# Designing a minibinder for a bacterial Vgr protein

The target is a bacterial Gp5/Type VI secretion system Vgr protein OB-fold domain-containing protein.

Target sequence: MSRDDQLFDLVDRVRDRFYGKYRGTVVDVDASTLRIKAKVPAVLGDQASGWCLPCVPYAGKDVGLFLVPDAGAAVWIEFEGGDVSQPIWAGCFWRSGELPADAAPKVRGLVTAAPHQLLFDDDADEVTLEDSGGGKVAFDSNGVTTSRGGKSVAVGDSNVSINDGALEVT

Starting binder sequence: GKLEKQAESIMEYIEESRTSGVLAEFVEKVAPEFKIVANQVYGLQPRDAKEVLANFSKWLDDPEFKKALYNLLLSLLKMQEAENQ

Predicted complex (target, then binder):
């Protein structure tokens, strides 16, 4: 095969339009733009994509949702207008064993790697915000409680209680 | 190996094209690969072959761009080889 023939075959491959979603794995994150690079084996073999624009549900000047996946995370990649040079990170998925422990059909939440978490538990009728050190704000049938370790402030229907009743204000 | 030598040969062909009397036609052929690598290396999104042509020599003078272009070509050759088996 001549050099011209080899080049033409390669050019035709990446000139094709790639529509729909392709599985990718994050290999790099740009801190200044929150764009990612991903390996997309079906499209680029062992090479990473260009920098993918994030497809987020909310963005604009100084506002938005920013939940960039870490290196190694599984992602859905799309190509703007099918153009391989214009990749978009369009979402994520869990591989086997990656689901957060608290995930369930009646629990909605955000869990980060530290972990830190915000959970809405419709079965337990509870909302919690918790950091990796055990600091917690909980909303439940007893009220709103801020706690860390053995210390707490609970705002209930009948009083404000410090450390489970050590000081109560009506 | 075989695929690496093929990728090297294609890179030599691209280098030879810098002095071609038909450079614009050549760039039309390689613009898709150059656009991919320009995004990989510089975060740029060239719109068309005209923008690629304007930067062709400058990008090929950059060792990081050349390395990325070589690696892309090699990856495409490996994918093509796998498809033919």
């Amino acid at each position: 095969m001549s050099r011209d023939d080899q080049l033409f075959d390669l050019v035709d491959r990446v000139r094709d339009r790639f529509y729909g979603k392709y599985r990718g794995t994050v290999v790099d994150v740009d801190a200044s733009t929150l764009r990612i690079k991903a390996k997309v084996p079906a499209v680029l073999g062992d090479q990473a994509s260009g920098w993918c624009l994030p497809c987020v549900p909310y963005a604009g000047k100084d506002v938005g949702l920013f939940l960039v996946p870490d290196a190694g995370a599984a992602v859905w990649i799309e190509f703007e207008g099918g153009d391989v040079s214009q990749p978009i990170w369009a979402g994520c998925f869990w591989r086997s064993g990656e689901l957060p422990a608290d995930a369930a059909p009646k629990v909605r939440g955000l869990v980060t790697a530290a972990p830190h978490q915000l959970l809405f538990d419709d079965d337990a009728d509870e909302v919690t915000l918790e950091d990796s050190g055990g600091g917690k704000v909980a909303f439940d049938s007893n009220g709103v409680t801020t706690s860390r370790g053995g210390k707490s402030v609970a705002v209930g229907d009948s009083n404000v209680s410090i450390n489970d009743g050590a000081l109560e204000v009506t | 190996g075989k695929l690496e030598k093929q990728a090297e040969s294609i890179m030599e062909y691209i280098e030879e094209s810098r002095t071609s009397g038909v450079l614009a036609e050549f760039v039309e052929k390689v613009a898709p690969e150059f656009k991919i690598v320009a995004n990989q290396v510089y975060g740029l999104q060239p719109r068309d072959a005209k923008e690629v042509l304007a930067n062709f020599s400058k990008w090929l003078d950059d060792p990081e761009f050349k390395k990325a272009l070589y690696n892309l070509l090699l990856s495409l050759l490996k994918m093509q080889e796998a498809e033919n088996q």

All structures and binding outcomes here come from computation, not from experiment.

## 1. Candidate S75H

Problem: Is the S75H binder worth synthesizing if the goal is tighter binding?

Solution: No, it is predicted to bind far worse, so the starting design remains the parent. In binder helix 4, Ser75 hydrogen-bonds to the backbone of target Leu44 and Asp46 and to the Asp46 side chain, while resting against target Gln47. With histidine, the binder cannot be placed reliably. The ring is probably too bulky to sit so close to this target loop.

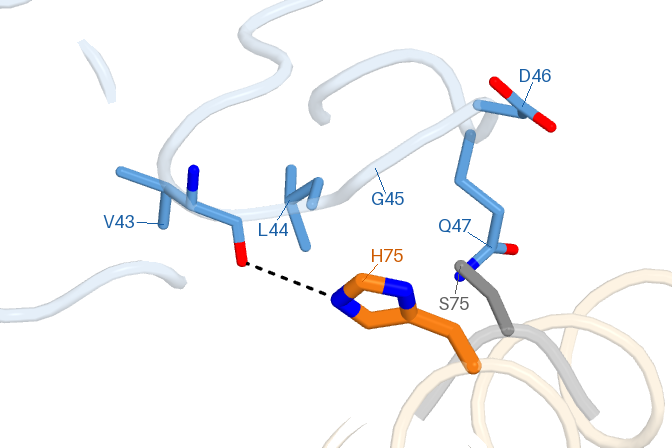
S75H with target residues Val43 to Gln47, showing the old side chain in gray, the new one in orange and the target in blue. Throughout, dashed lines are the polar contacts of just the one model drawn; the text goes by what most predictions agree on, which may be fewer bonds.

## 2. Candidate P46I

Problem: If you try P46I in the binder, what outcome do you anticipate?

Solution: An improvement in predicted binding. Pro46, in a binder loop, has no lasting contact with the target, whereas Ile46 hydrogen-bonds through its backbone to target Gln86. Binder Gln45 also settles against target Leu53, and binder Arg47 gains a salt bridge to target Glu80. Proline restricts the backbone and lacks an amide hydrogen, so removing it may matter more than adding isoleucine. This candidate becomes the parent.

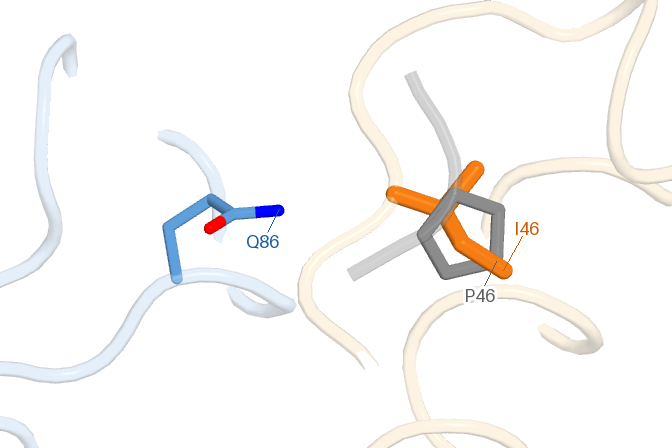
P46I with target Gln86.

## 3. Candidate K29R

Problem: If you introduce K29R, does binding go down?

Solution: No, predicted binding holds steady. In binder helix 2, Arg29 keeps the backbone hydrogen bond that lysine makes to target Arg15, and adds a salt bridge to target Asp5 and contact with target Phe8. Binder Pro32 also meets target Val14. These additions bring no clear benefit, and the parent keeps Lys29.

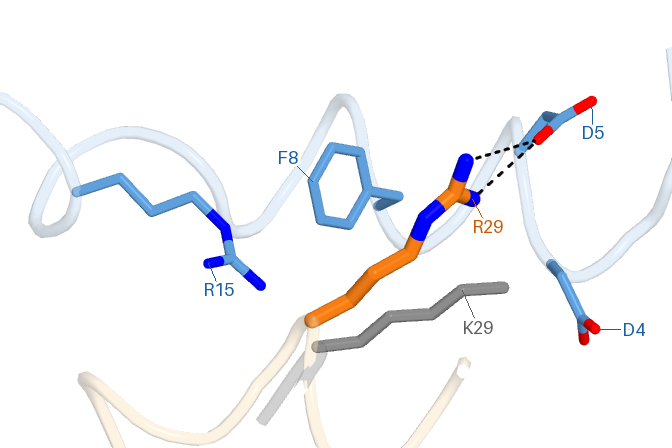
K29R with target Asp4, Asp5, Phe8 and Arg15.

## 4. Candidate M79Q

Problem: Is M79Q likely to hurt the interaction with the target?

Solution: Yes, it is expected to hurt. Met79, in binder helix 4, lies against target Arg13, Val43, Leu44 and Gly45. Glutamine hydrogen-bonds to target Arg13 and the backbone of target Pro41, but loses Val43 and Leu44. The polar bonds apparently cannot repay the lost hydrophobic packing, and Met79 stays.

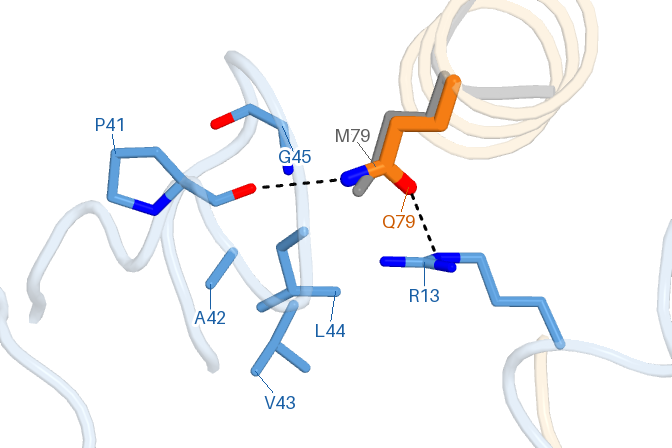
M79Q with target Arg13 and Pro41 to Gly45.

## 5. Candidate E33L

Problem: Is E33L worth making in pursuit of tighter binding?

Solution: Yes, the predicted gain is large. Glu33, in binder helix 2, holds a charged group against the hydrophobic target residues Val11 and Val14. Leucine keeps only Val11, but packing spreads elsewhere: binder Ile10, Ile14 and Pro32 reach target Gln6, Leu7 and Val11, respectively. Binder Tyr13 loses its hydrogen bond to target Asp4. A likely explanation is that leucine avoids the cost of stripping water from a carboxylate and lets the helices fit together better. E33L is carried forward.

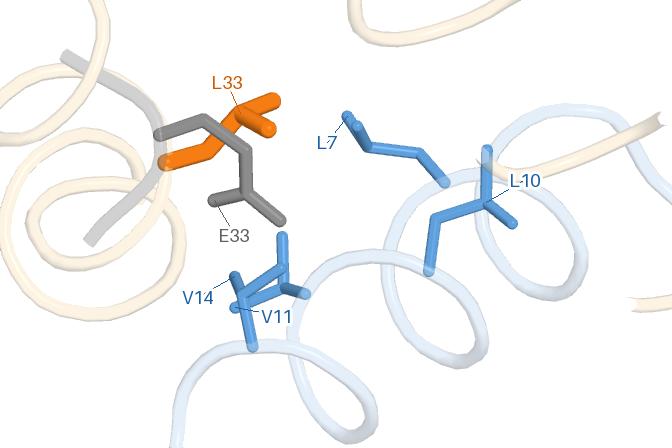
E33L with target Leu7, Leu10, Val11 and Val14.

## 6. Candidate K35R/L73V/S75T/M79K

Problem: What would you expect from K35R/L73V/S75T/M79K?

Solution: A steep decline in predicted binding. In binder helix 2, Arg35 preserves the salt bridge to target Asp83 and hydrogen-bonds to target Ser85. The other substitutions fall in binder helix 4. Val73, like the leucine before it, only grazes the target. Thr75 still bonds to target Asp46 but loses the backbone bonds to target Leu44 and Asp46. Lys79 trades methionine's packing for a hydrogen bond to the backbone of target Ala42.

Binder Lys78 also loses its salt bridge to target Asp46, and binder Pro32 leaves target Arg15. Disruption around binder positions 75 and 79 is a plausible cause, though this candidate cannot single out any substitution. The parent is unchanged.

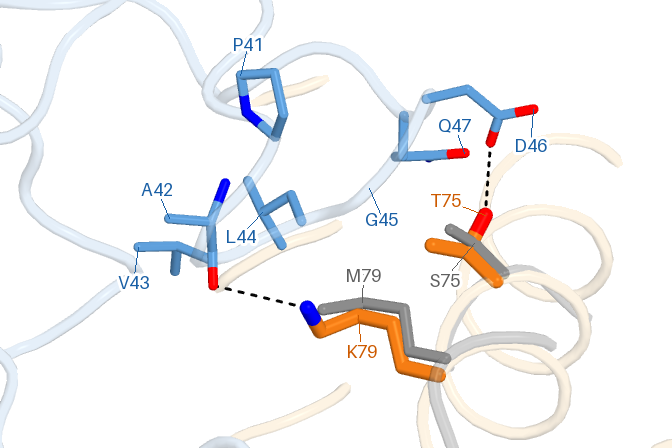
M79K and S75T with target residues Pro41 to Gln47.

## 7. Candidate K35R

Problem: Does binding drop with K35R alone?

Solution: No, it is predicted to stay about level. Either side chain at binder position 35 pairs with target Asp83, and arginine replaces packing against target Ser85 with a hydrogen bond. Both positive residues seem to suit the site, which points to the helix 4 substitutions as the trouble in candidate 6. The parent keeps Lys35.

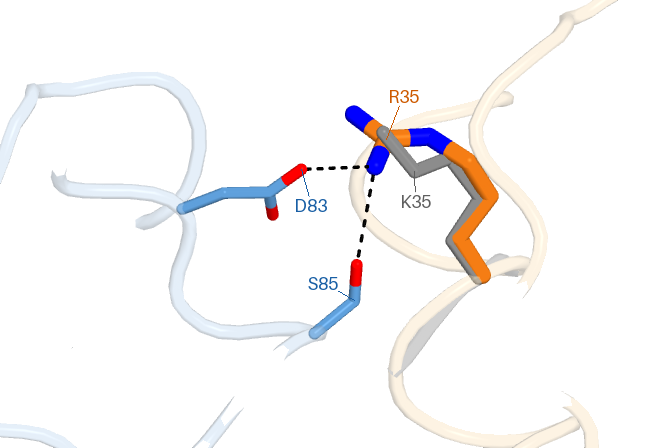
K35R with target Asp83 and Ser85.

## 8. Candidate K29R/K35R/L53Y/S57D

Problem: Would K29R/K35R/L53Y/S57D harm the interaction?

Solution: No, it is predicted to help. Binder Arg29 touches target Phe8, as lysine does in the parent. Binder Arg35 again pairs with target Asp83 and hydrogen-bonds to target Ser85. Positions 53 and 57, in binder helix 3, have no persistent contact with the target before or after.

The contacts do not explain the gain. K29R and K35R are each about neutral alone, although K29R is assessed on an earlier parent, so an indirect effect of helix 3 or of the combination is possible. All four substitutions enter the parent.

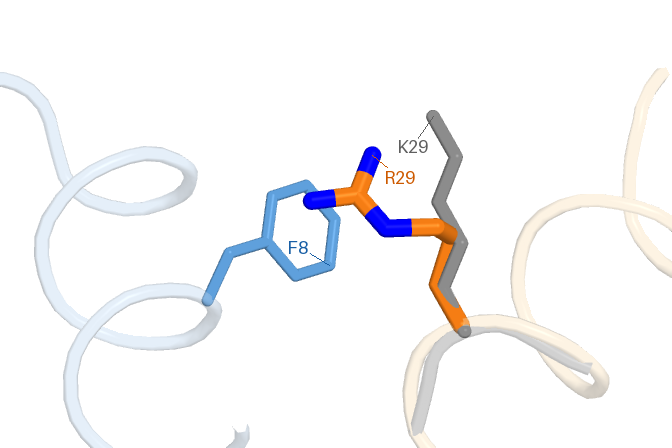
K29R with target Phe8.

## 9. Candidate P32D

Problem: Does P32D merit synthesis as a route to tighter binding?

Solution: No, modelled binding is much worse. Pro32, in binder helix 2, sits against target Val11 and Arg15. Aspartate forms a salt bridge with Arg15 but gives up Val11, as does binder Val30. Binder Asn39 loses its contact with target Gly50 and its bond to the backbone of target Trp51, while binder Gln40 picks up target Ser49. A charge at the edge of the hydrophobic patch seems to disturb the seating of helix 2. Pro32 is retained.

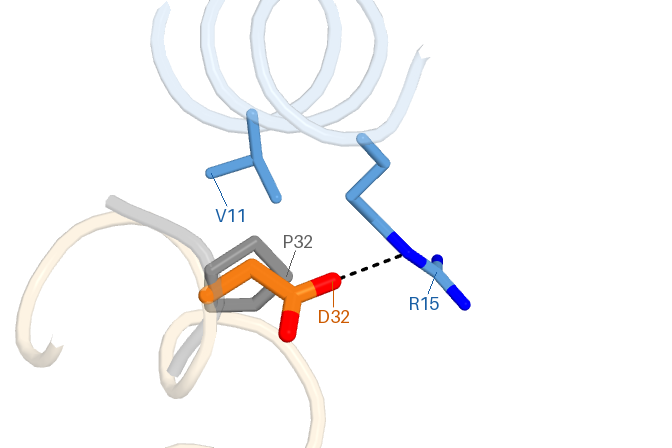
P32D with target Val11 and Arg15.

## 10. Candidate G43L

Problem: What do you anticipate for binding if you try G43L?

Solution: A large predicted decline. Gly43, in a binder loop, only brushes target Arg35 and Trp51, yet the leucine variant yields no dependable bound structure. There may be no room for the side chain, or the loop may need a backbone shape that glycine adopts more easily. The parent keeps Gly43.

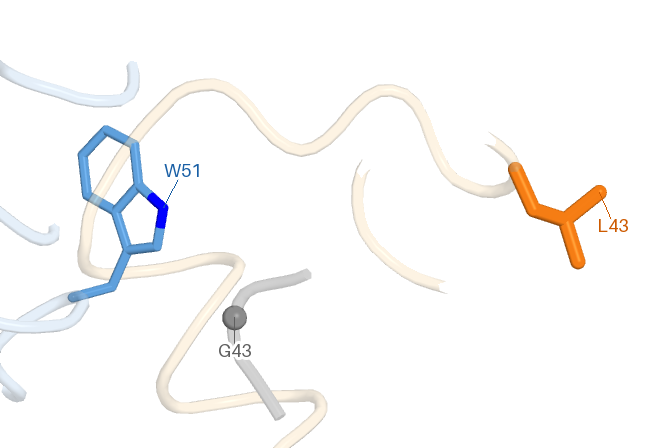
G43L laid onto the parent's pose, with target Trp51.

## 11. Candidate R29E

Problem: If you introduce R29E, does binding fall?

Solution: No, computed binding is about the same despite the charge reversal. Binder Glu29 still leans on target Phe8 and adds a salt bridge and a backbone hydrogen bond to target Arg15. Lysine, arginine and glutamate all fare similarly here, perhaps because each has a nonpolar stem and a charged tip that can stay in water. Arg29 remains in the parent.

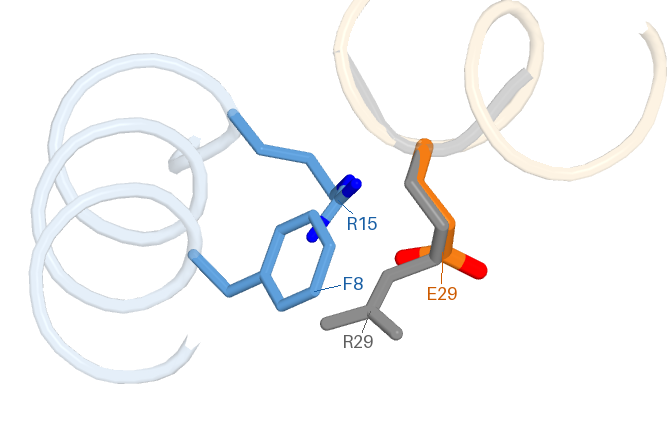
R29E with target Phe8 and Arg15.

## 12. Candidate Q6L

Problem: Is Q6L likely to weaken the interaction?

Solution: No, the interaction is expected to stay much the same. The binder's Gln6, in helix 1, makes only glancing contact with the target's own Gln6. Leucine packs against that residue, but a nonpolar side chain probably gains little from a polar partner. The substitution is not kept.

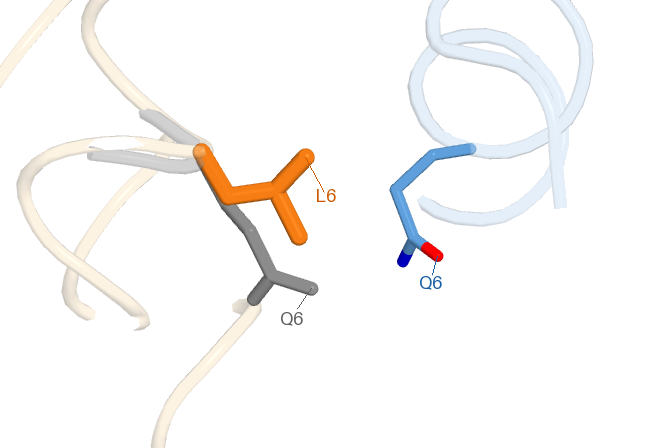
Binder substitution Q6L with target Gln6.

## 13. Candidate N71T

Problem: If tighter binding is the goal, is N71T worth making?

Solution: No, it is predicted to bind worse. At position 71 of binder helix 4, both side chains rest on target Gln47. With threonine, binder Gln40 and Leu72 also engage that glutamine, but binder Ser75 loses its hydrogen bond to the side chain of target Asp46. That loss may outweigh the new contacts, and Asn71 stays.

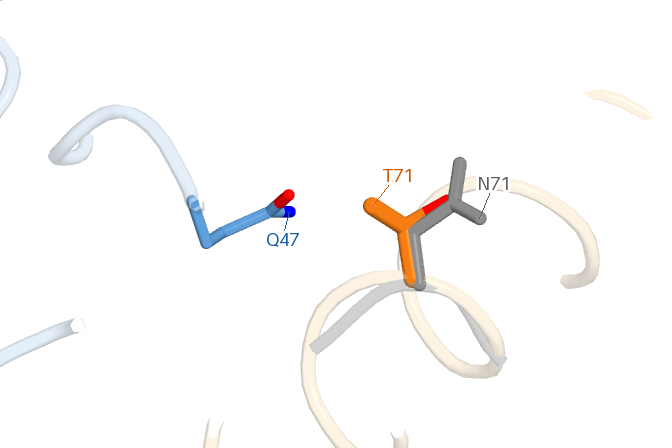
N71T with target Gln47.

## 14. Candidate L33E

Problem: What outcome would you expect from L33E?

Solution: A sharp fall in predicted binding. Binder Glu33 again lies against target Val11 and Val14. Binder Tyr13 regains its bond to target Asp4, and binder Glu28 and Arg29 make backbone hydrogen bonds to target Arg15. However, binder Ser9, Ile10 and Ile14 lose their packing against target Arg3, Gln6 and Leu7, respectively. This mirrors candidate 5 and strengthens the inference that the site prefers a nonpolar side chain. Leu33 is retained.

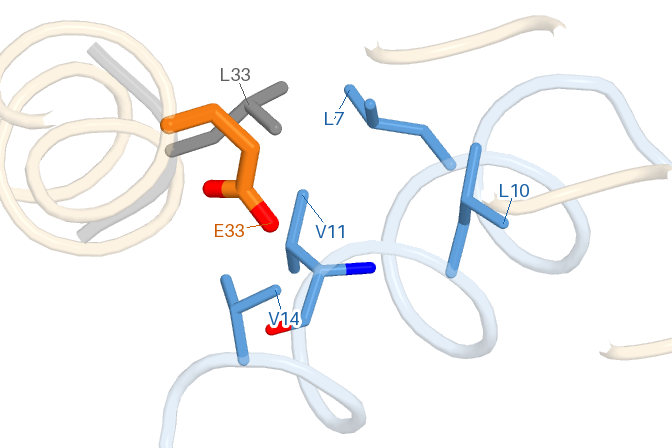
L33E with target Leu7, Leu10, Val11 and Val14.

## 15. Candidate E12H/R35Q/L72S/L77N

Problem: Does binding go down with E12H/R35Q/L72S/L77N?

Solution: Yes, it is predicted to drop. In binder helix 1, His12 hardly reaches target Arg3, much like glutamate. Binder Gln35 loses the salt bridge to target Asp83 and the hydrogen bond to target Ser85. In binder helix 4, Ser72 gains a hydrogen bond to target Gln47, while Asn77 gives up most of leucine's contact with target Leu10. Binder Arg29 adds a salt bridge to target Asp12 and a backbone bond to target Arg15.

The lost charge pair and hydrophobic contact are reasonable suspects, but no candidate isolates either. The parent stands.

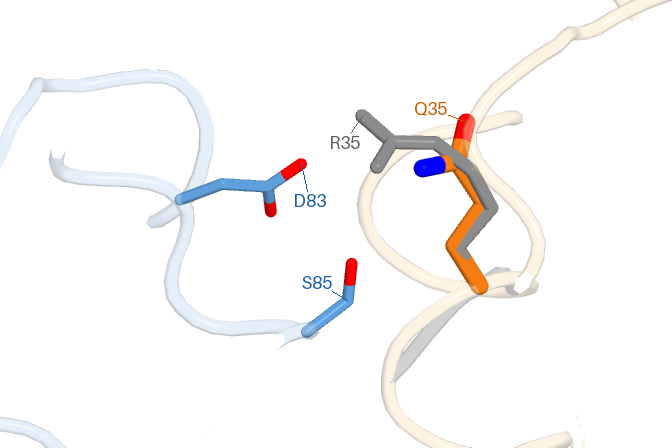
R35Q with target Asp83 and Ser85.

## The resulting design

The best design is candidate 8, which carries K29R/E33L/K35R/P46I/L53Y/S57D relative to the start. It is predicted to bind far better than the starting binder, and its interface is modelled with confidence.

Final binder sequence: GKLEKQAESIMEYIEESRTSGVLAEFVERVAPLFRIVANQVYGLQIRDAKEVYANFDKWLDDPEFKKALYNLLLSLLKMQEAENQ

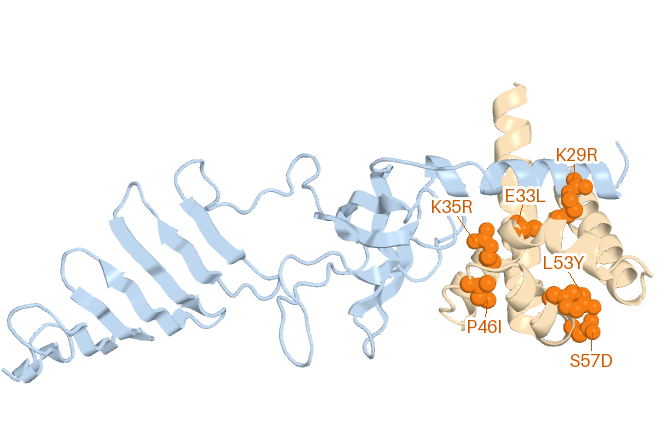
The whole final complex, with the target in pale blue, the binder in pale orange and side chains that differ from the start as orange spheres.

## What this target wants from a binder

The predictions favor nonpolar cover for the target helix bearing Leu7, Phe8, Leu10, Val11 and Val14. Binder Leu33 is the clearest case, with Pro32 beside it, and an acidic residue at either position is strongly disfavored. Binder Ile10, Tyr13, Ile14, Phe26, Val30, Ile36, Leu76 and Leu77 complete this surface, though none is tested alone.

Along target Val43 to Gln47, they favor a small hydrogen-bonding serine at binder position 75, hydrophobic methionine at 79, and asparagine over threonine at 71. Opposite target Asp83, either lysine or arginine serves at binder position 35. The binder loop does best with glycine at 43 and isoleucine in place of proline at 46, where it can reach target Leu53, Glu80 and Gln86. Binder positions 6 and 29 tolerate the substitutions tried.

The predictions argue against bulk at binder positions 43 and 75, and against trading hydrophobic packing for a new hydrogen bond or salt bridge.